# An antibody Fv against a DUF7718 protein, swap by swap

The target is a DUF7718 domain-containing protein: MRITKERIWVHKNEVLDSIEVLEGNKIQFFSYTYKVLSEGSWVPLVRFDNWEIGPHFDKYDENGSLLEQKPCPKKSLKQVAGLVKEFRKNLLTMDISAL

The starting Fv is: VH: EVQLVESGGGLVQPGGSLRLSCAASGFTSNLYVTNWVRQAPGKGLEWVGEILVLGDSSTTHYAESVKGRFTISRDDSKNSLYLQMNSLKTEDTAVYYCARQDYDPHLTFSEESQQFPWGQGTTVTVSS VL: DIVMTQTPLSLSVTPGQPASISCKSSQSLQQSENIQALNWVLQKPGQSPQRLIYEASNRDSGVPDRFSGSGSGTDFTLKISRVEAEDVGVYYCMQTLDLLTFGQGTKLEIK

Backbone model:
Amino acid sequence: MRITKERIWVHKNEVLDSIEVLEGNKIQFFSYTYKVLSEGSWVPLVRFDNWEIGPHFDKYDENGSLLEQKPCPKKSLKQVAGLVKEFRKNLLTMDISAL
Amino acid sequence: EVQLVESGGGLVQPGGSLRLSCAASGFTSNLYVTNWVRQAPGKGLEWVGEILVLGDSSTTHYAESVKGRFTISRDDSKNSLYLQMNSLKTEDTAVYYCARQDYDPHLTFSEESQQFPWGQGTTVTVSS
Amino acid sequence: DIVMTQTPLSLSVTPGQPASISCKSSQSLQQSENIQALNWVLQKPGQSPQRLIYEASNRDSGVPDRFSGSGSGTDFTLKISRVEAEDVGVYYCMQTLDLLTFGQGTKLEIK
């Protein structure tokens, strides 16, 4: 297995950070975290991962408290990046599980 | 604070076996890579092998010079990793270090990169 | 395996003078658009190795400002702007893109 990392800039002061654990050509585990720069720190707002419990998303408030955690269909980094770029201002309030 | 402590080094004859330990404390991640790295007297650093851990799963890789002779294993009850060294040769004489990098998807890359601790090392001497 | 080549292998420097160490890799260490999987490690006499620089240019906590890393792709440099007595030891470049590999080391001594 190998670990890959990537940072995608989705807007000024807004990033999508990726950690993937691959076995051969297949992603076994992933974590894609949308973060915003606030007062010198990157603050996570939404994460898509299958780290421990299968594909799901997490939403956080500005203080890092977990607001919501729900199962969702597995998404690729490209799909999550597109989703985040399109819906970035509404991501916390919309029903992500419908996408 | 994170810490790694190697132990189990000693004097062994060629063809013998020895088991080294790497005890970890202060780590909180369930995704990490621990490397065994050795340094022969007066020489540079040489990678020996790795274990990539993700929760209950792990995978290992070894340098060609030790493949088939060395095995990395884990004991979660003791928060320790082992390096089982068999069929030892005089060229395996070295100080052996473990070094660990954690990955945490909740942290920035800068915070994750702040910690790559090395242990103090344990000495293995393979001599007749 | 990714081969790492350091130059020079030995440096003797007068205190207060600059030092520069080069590291070249057999393949690109660019992991992503803005991540270089290149690190610098110092082993002081009688001590275990300690990382100084990660991702080519980021200093670890507690590393003095006189240390700076630069480079990308296959060519990397560690610079010490004003060498001090405490800087003596062996410097290794270390890649973390794949299975860990090291340069040969550069021994820094004080004249």

All structures and outcomes here come from computation, and none has been measured. Numbering runs sequentially along each chain rather than by an antibody scheme, and binder residues are labelled heavy or light.

The Fv sits mostly on the target's strands. In CDR-H1 and CDR-H2, heavy N30, L31, L52, L54 and T59 cover a hydrophobic patch formed by target M1, I3, V21, F29 and W51. CDR-H3 lays heavy Y103 against target I3 and K5, and heavy F109 against target K5, E6 and D17, while the stretch between them hydrogen-bonds to target K35 and R47. Light S32 rests on target E6, and light I35 and E55 meet target K5, the glutamate through a salt bridge.

Each round is built on, and compared with, the reference: the best design so far, beginning with this one.

## Round 1: heavy S57D + heavy H106Y

Upon heavy S57D + H106Y, the complex is predicted to form less readily. Heavy H106 lies against target R47 and hydrogen-bonds to it, whereas heavy S57 has no lasting contact. The variant cannot be placed reliably. Tyrosine may be too long for the histidine's site, though the new aspartate could also contribute.

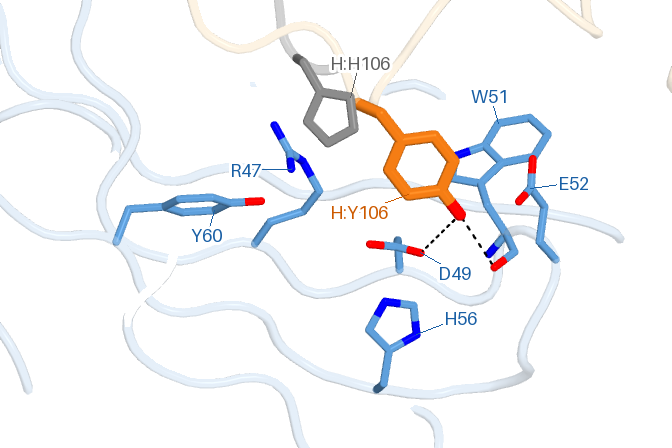
Heavy H106Y near target R47, D49 and W51, with the old side chain gray, the new one orange and target residues blue. Throughout, dashed lines are the polar contacts of just the one model drawn; the text follows the consensus of the predictions, so the two can differ.

## Round 2: heavy E112N + light S32H

For heavy E112N + light S32H, the modelled interface binds worse. Light S32 rests on target E6, and heavy E112 makes no consistent contact. Without a dependable pose, I can only suggest that histidine crowds the serine's spot, or that removing the heavy-chain charge unsettles CDR-H3.

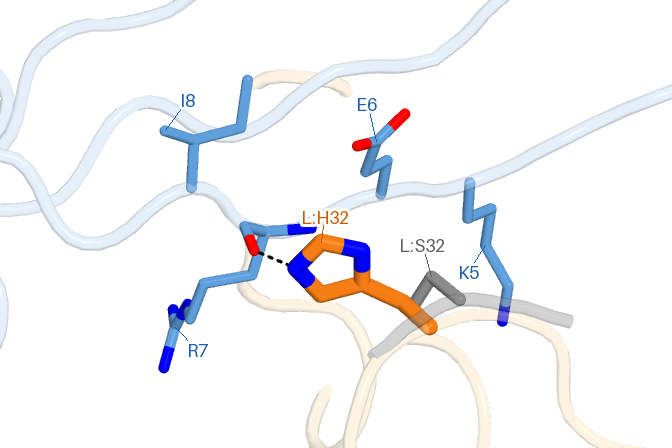
Light S32H beside target K5, E6, R7 and I8.

## Round 3: heavy L52V + light N34Y

Heavy L52V + light N34Y goes down as roughly neutral for predicted affinity, so the reference stays. Heavy V52 still covers target M1 and I3. Light Y34 settles against target W9, which the asparagine only grazes, and heavy T59 gains a hydrogen bond to the target M1 backbone. The added contacts bring no evident net benefit.

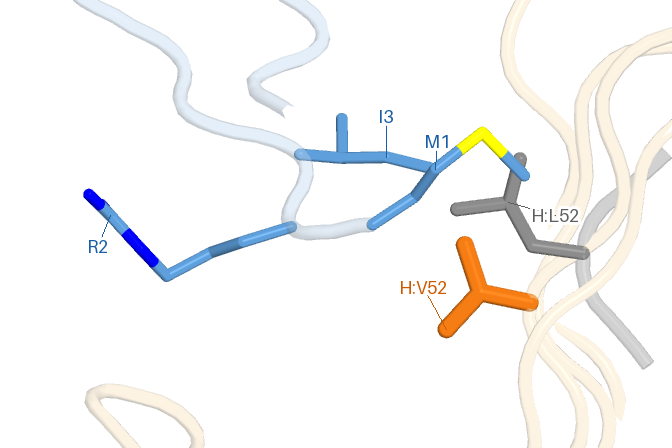
Heavy L52V with target M1, R2 and I3.

## Round 4: heavy L52I + light Q31L

My reading of the prediction is that heavy L52I + light Q31L leaves binding about unchanged, and neither swap is kept. Heavy I52 holds target M1 and I3 as leucine does. Light L31 turns glancing contact into packing against target T4 and K5, while heavy H106 stops packing against target R47. Gain and loss may cancel.

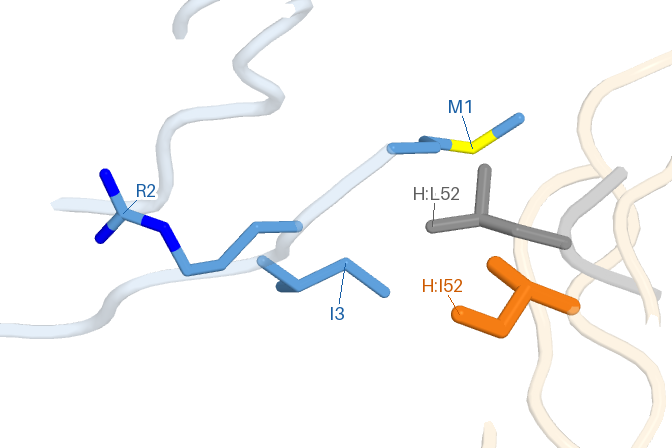
Heavy L52I with target M1, R2 and I3.

## Round 5: heavy T59D + light S32Y

When introduced into this binder, heavy T59D + light S32Y impairs predicted binding. The original residues touch target M1 and E6 respectively, and where their replacements sit is uncertain. A carboxylate is a poor partner for a methionine side chain, and tyrosine again puts a ring in place of a small serine. Either could be responsible.

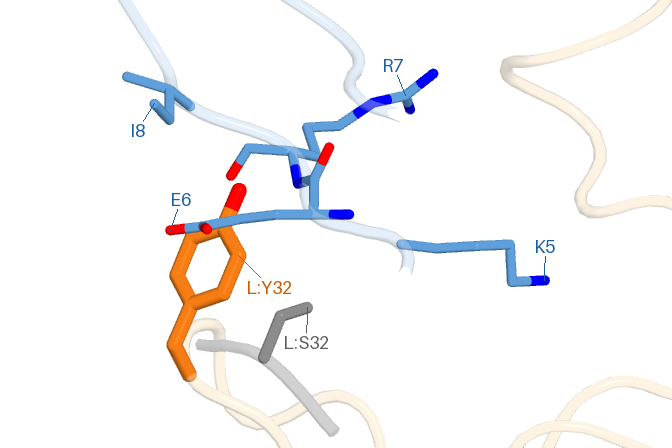
Light S32Y near target K5, E6 and R7, with the variant laid onto the earlier design's pose.

## Round 6: heavy L31Y + light Q31E

Basically, heavy L31Y + light Q31E pushes computed binding downward. Heavy L31 nestles against target V21 and W51, while light Q31 only brushes target I3, T4 and K5. No trustworthy pose emerges. I suspect the hydrophobic site suits leucine better than a larger, polar-tipped ring, but the glutamate's effect cannot be separated out.

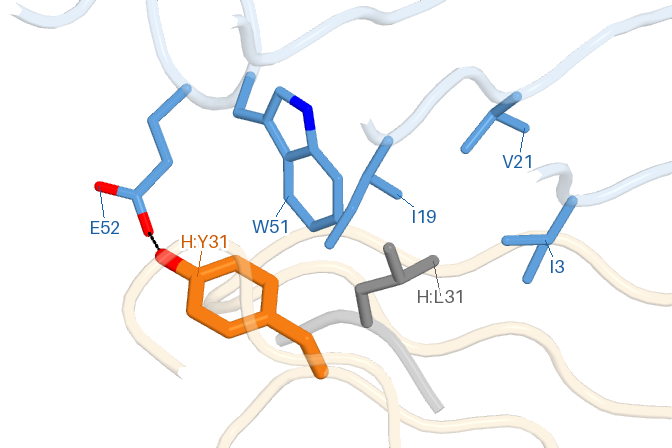
Heavy L31Y among target I3, I19, V21 and W51.

## Round 7: heavy Y103M + heavy F109M

Upon heavy Y103M + F109M, the complex is expected to form less readily. Both rings flank target K5, with heavy Y103 also on target I3 and heavy F109 on target E6 and D17. The methionines cannot be located with confidence. Flexible chains probably substitute poorly for broad, rigid aromatic faces.

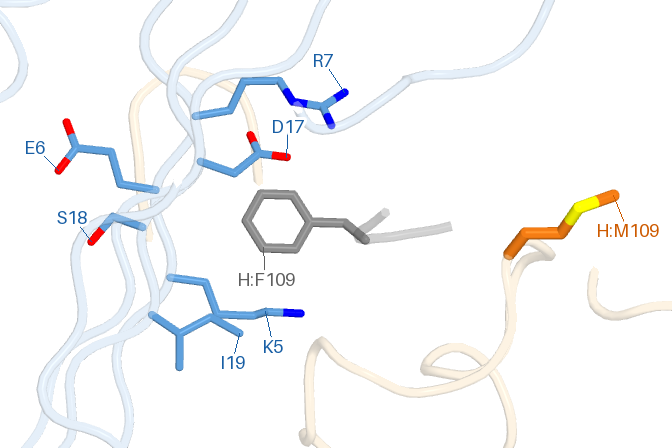
Heavy F109M near target K5, E6 and D17, with the variant laid onto the earlier design's pose.

## Round 8: heavy L107D + heavy T108P

For heavy L107D + T108P, the interface is predicted to bind far better, and this variant becomes the reference. Heavy L107 reaches target K35 through a backbone hydrogen bond; the aspartate forms a salt bridge with that lysine, despite the like charge of target D17 nearby. Heavy T108 only skims target K35 and W42, whereas the proline packs against target K5 and I19 and makes a backbone hydrogen bond to K5.

Elsewhere, heavy H106 gains a hydrogen bond to target S31 and contact with target D49, and heavy T59 bonds to the target M1 backbone, though heavy Y103 leaves target K5. Proline may stiffen the loop in a shape that presents the aspartate well, but the credit belongs to the pair.

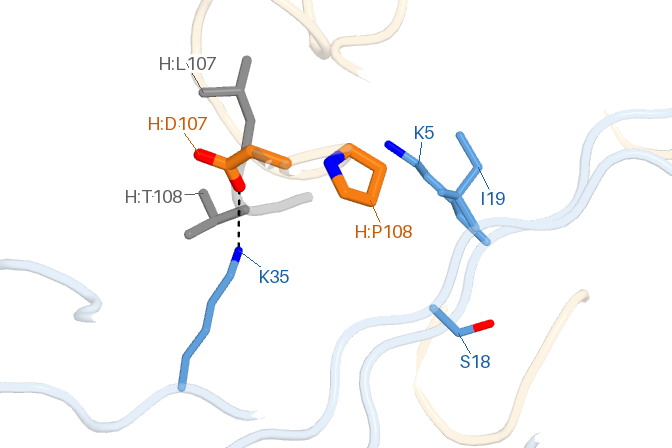
Heavy L107D + T108P with target K5, I19 and K35, with the old binder laid onto the new pose.

## Round 9: heavy T59N + light E55Y

Heavy T59N + light E55Y is computed to be strongly affinity-reducing. In the reference, heavy T59 both packs against and hydrogen-bonds to target M1, and light E55 pairs with target K5. The variant's placement is unreliable, but tyrosine cannot make that salt bridge, which plausibly explains part of the drop.

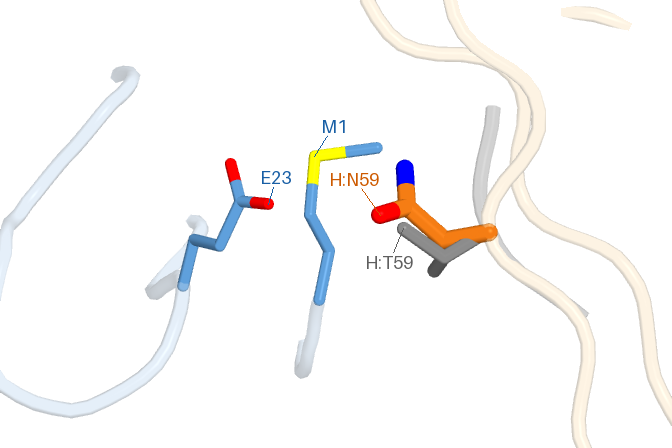
Heavy T59N near target M1 and E23, with the variant laid onto the earlier design's pose.

## Round 10: heavy L52D + light N34W

Going by the model, I expect heavy L52D + light N34W to weaken binding greatly. Heavy L52 covers target M1, R2 and I3, while light N34 hardly reaches target R7. There is no convincing pose to inspect. Burying a charge on a largely hydrophobic patch seems the likelier problem, though tryptophan's bulk may add to it.

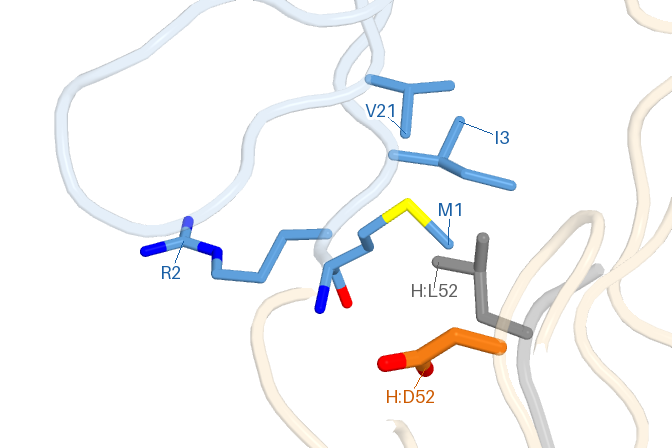
Heavy L52D near target M1, R2 and I3, with the variant laid onto the earlier design's pose.

## Round 11: heavy T59V + light S32R

Introduced into the reference, heavy T59V + light S32R impairs modelled binding. Heavy V59 still touches target M1 but, lacking a hydroxyl, loses the hydrogen bond to its backbone. Light R32 stays on target E6 and adds salt bridges to target E6 and E20. Packing around target F29 and W51 also shifts. The new charge pairs apparently fail to repay what is lost.

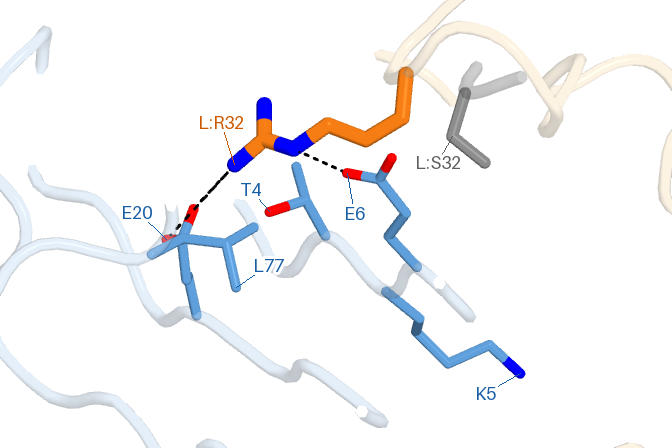
Light S32R with target K5, E6 and E20.

## Round 12: heavy L54I + heavy F109P

In short, heavy L54I + F109P pushes predicted binding sharply downward. Heavy L54 spans target M1, V21, F29 and W51, and heavy F109 covers target K5, E6, R7 and D17. The new arrangement is unresolved. Proline removes the aromatic surface and may bend CDR-H3, while isoleucine's earlier branch may fit the patch poorly.

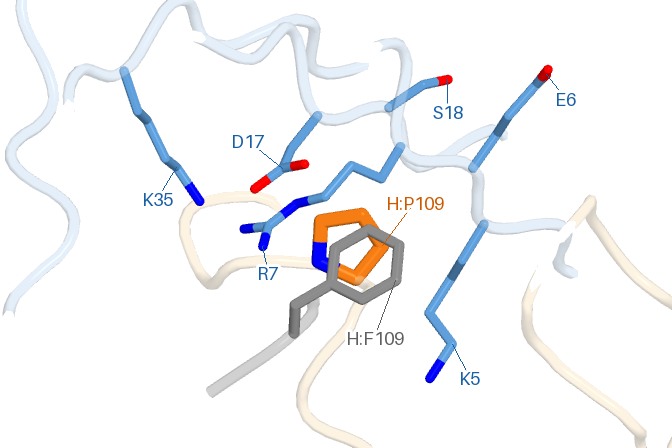
Heavy F109P near target K5, E6, R7 and D17.

## Round 13: heavy L54K + heavy P108V

With heavy L54K + P108V, the modelled complex forms far less readily. Lysine brings a charge to the hydrophobic site around target V21 and F29, and valine removes the proline ring that lies on target K5 and I19. Both look costly, although no reliable pose shows how.

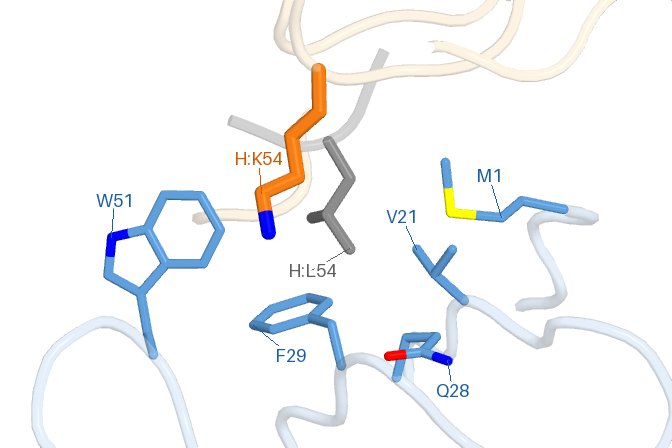
Heavy L54K near target V21, F29 and W51, with the variant laid onto the earlier design's pose.

## Round 14: heavy L54I + heavy F109Q

The heavy L54I + F109Q variant is predicted to bind far worse. Heavy I54 keeps target F29 but loses target M1, V21 and W51. Heavy Q109 merely grazes target R7 and D17, where phenylalanine packs broadly. Hydrogen bonds from heavy T59 to target M1 and from heavy H106 to target S31 also go. Shape seems to matter, since even leucine's isomer covers less here.

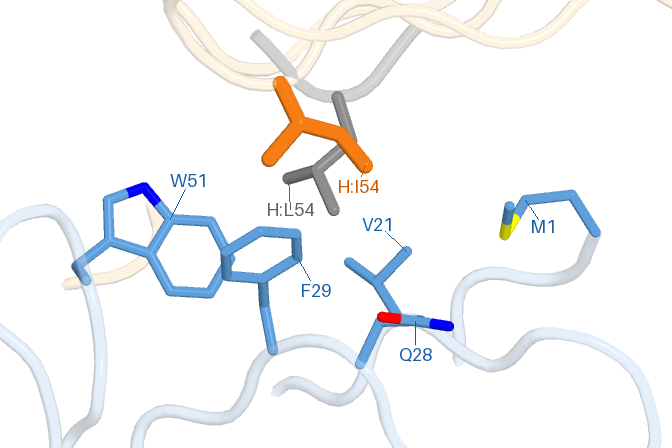
Heavy L54I with target M1, V21, F29 and W51.

## Round 15: heavy V33G + light N34I

Heavy V33G + light N34I registers as a large loss of predicted affinity. Heavy G33 gives up a faint contact with target I3, and light I34 stays as marginal to target R7 as the asparagine. These contacts explain little. The valine may brace its neighbours, since heavy N30, L31 and L52 lose target W51, F29 and R2 respectively, although heavy L31 picks up W51.

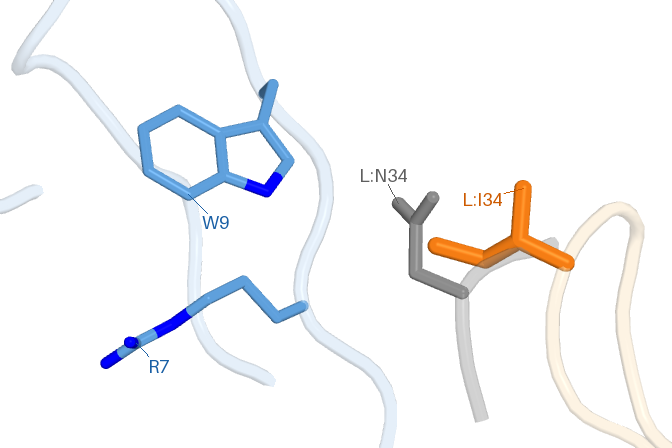
Light N34I near target R7 and W9.

## Round 16: heavy T59I + heavy H106E

My expectation from the model is that heavy T59I + H106E weakens binding severely. Heavy I59 touches target M1 without the hydrogen bond. Heavy E106 stays against target R47 and gains a backbone hydrogen bond to target K35, but loses histidine's bonds to target S31 and R47 and its packing on target D49 and W51. That nearby aspartate may repel a glutamate.

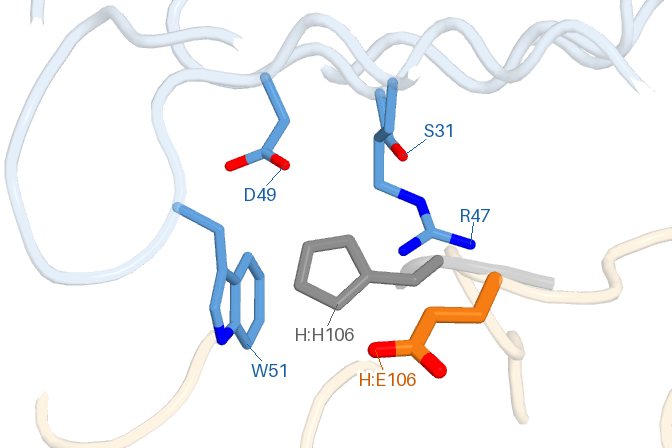
Heavy H106E with target S31, R47, D49 and W51.

## Round 17: heavy L52R + heavy S57P

Placed in this binder, heavy L52R + S57P greatly impairs computed binding. Heavy R52 keeps target M1 but trades target R2 and I3 for F29, and heavy P57 loses serine's slight touch on target M1. Heavy L31 also leaves target I3 and V21. Despite some new contacts elsewhere, the hydrophobic cluster appears disrupted, whether by charge or by a reshaped loop.

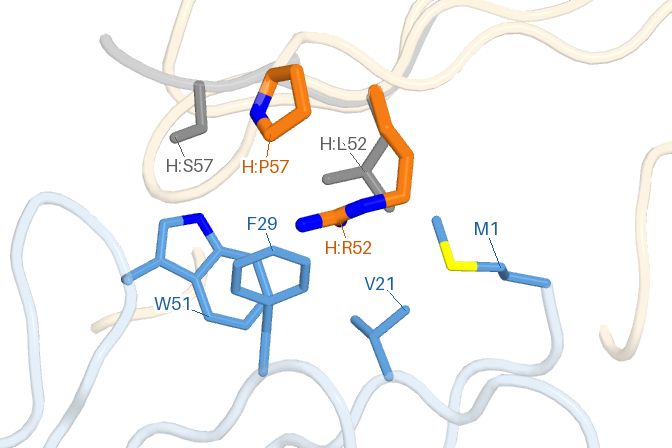
Heavy L52R + S57P near target M1, V21, F29 and W51, with the old binder laid onto the new pose.

## Round 18: heavy L52I + heavy Y103F

Basically, heavy L52I + Y103F pushes predicted binding upward, and both swaps are kept. Heavy I52 holds target M1 and I3 while releasing target R2. Heavy F103 retains target I3 and I19 and adds target K5. Heavy L31 gains target W51 as heavy N30 and L54 leave it. Dropping the hydroxyl may suit this nonpolar site, and heavy L52I belongs to a neutral pair in round 4, but neither swap is tested alone.

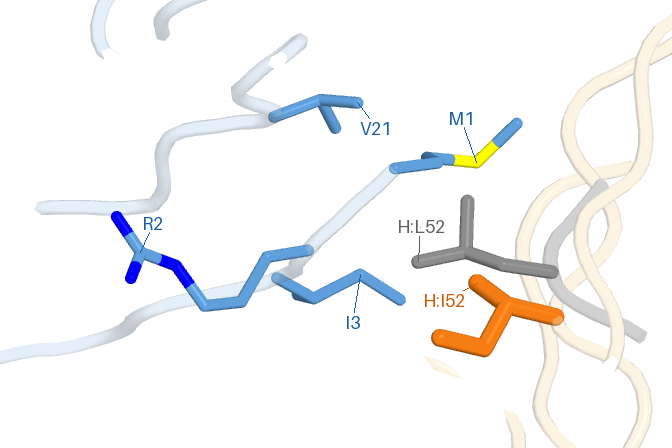
Heavy L52I with target M1, R2, I3 and V21.

## The resulting design

The best design carries heavy L52I + Y103F + L107D + T108P, has a confidently modelled interface, and is predicted to bind far better than the start.

Its sequence is: VH: EVQLVESGGGLVQPGGSLRLSCAASGFTSNLYVTNWVRQAPGKGLEWVGEIIVLGDSSTTHYAESVKGRFTISRDDSKNSLYLQMNSLKTEDTAVYYCARQDFDPHDPFSEESQQFPWGQGTTVTVSS VL: DIVMTQTPLSLSVTPGQPASISCKSSQSLQQSENIQALNWVLQKPGQSPQRLIYEASNRDSGVPDRFSGSGSGTDFTLKISRVEAEDVGVYYCMQTLDLLTFGQGTKLEIK

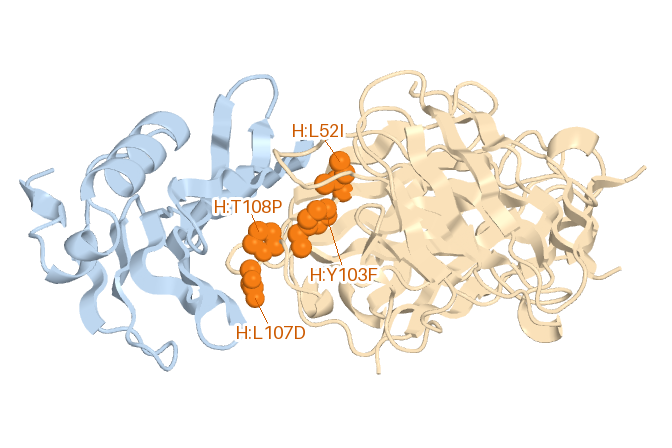
The whole final complex, target pale blue and binder pale orange, with side chains that differ from the start as orange spheres.

## What this target wants

Since the swaps come in pairs, preferences at single positions are inferences. Over target M1, I3, V21, F29 and W51, the predictions favor aliphatic side chains: leucine at heavy 31 and 54, and isoleucine or a close relative at heavy 52. Threonine at heavy 59 supplies both packing and a hydrogen bond to target M1.

In CDR-H3, they favor phenylalanines at heavy 103 and 109 around target K5, histidine at heavy 106 for target S31 and R47, and aspartate with proline at heavy 107 and 108 for target K35 and K5. Light 32 is best left small, and light 55 probably acidic.

They argue against charges on the hydrophobic patch, replacing the CDR-H3 aromatics with nonaromatic residues, and glycine at heavy 33. Extra light-chain contacts bring no net gain in the pairs tried, so preserve the heavy-chain packing and hydrogen bonds first.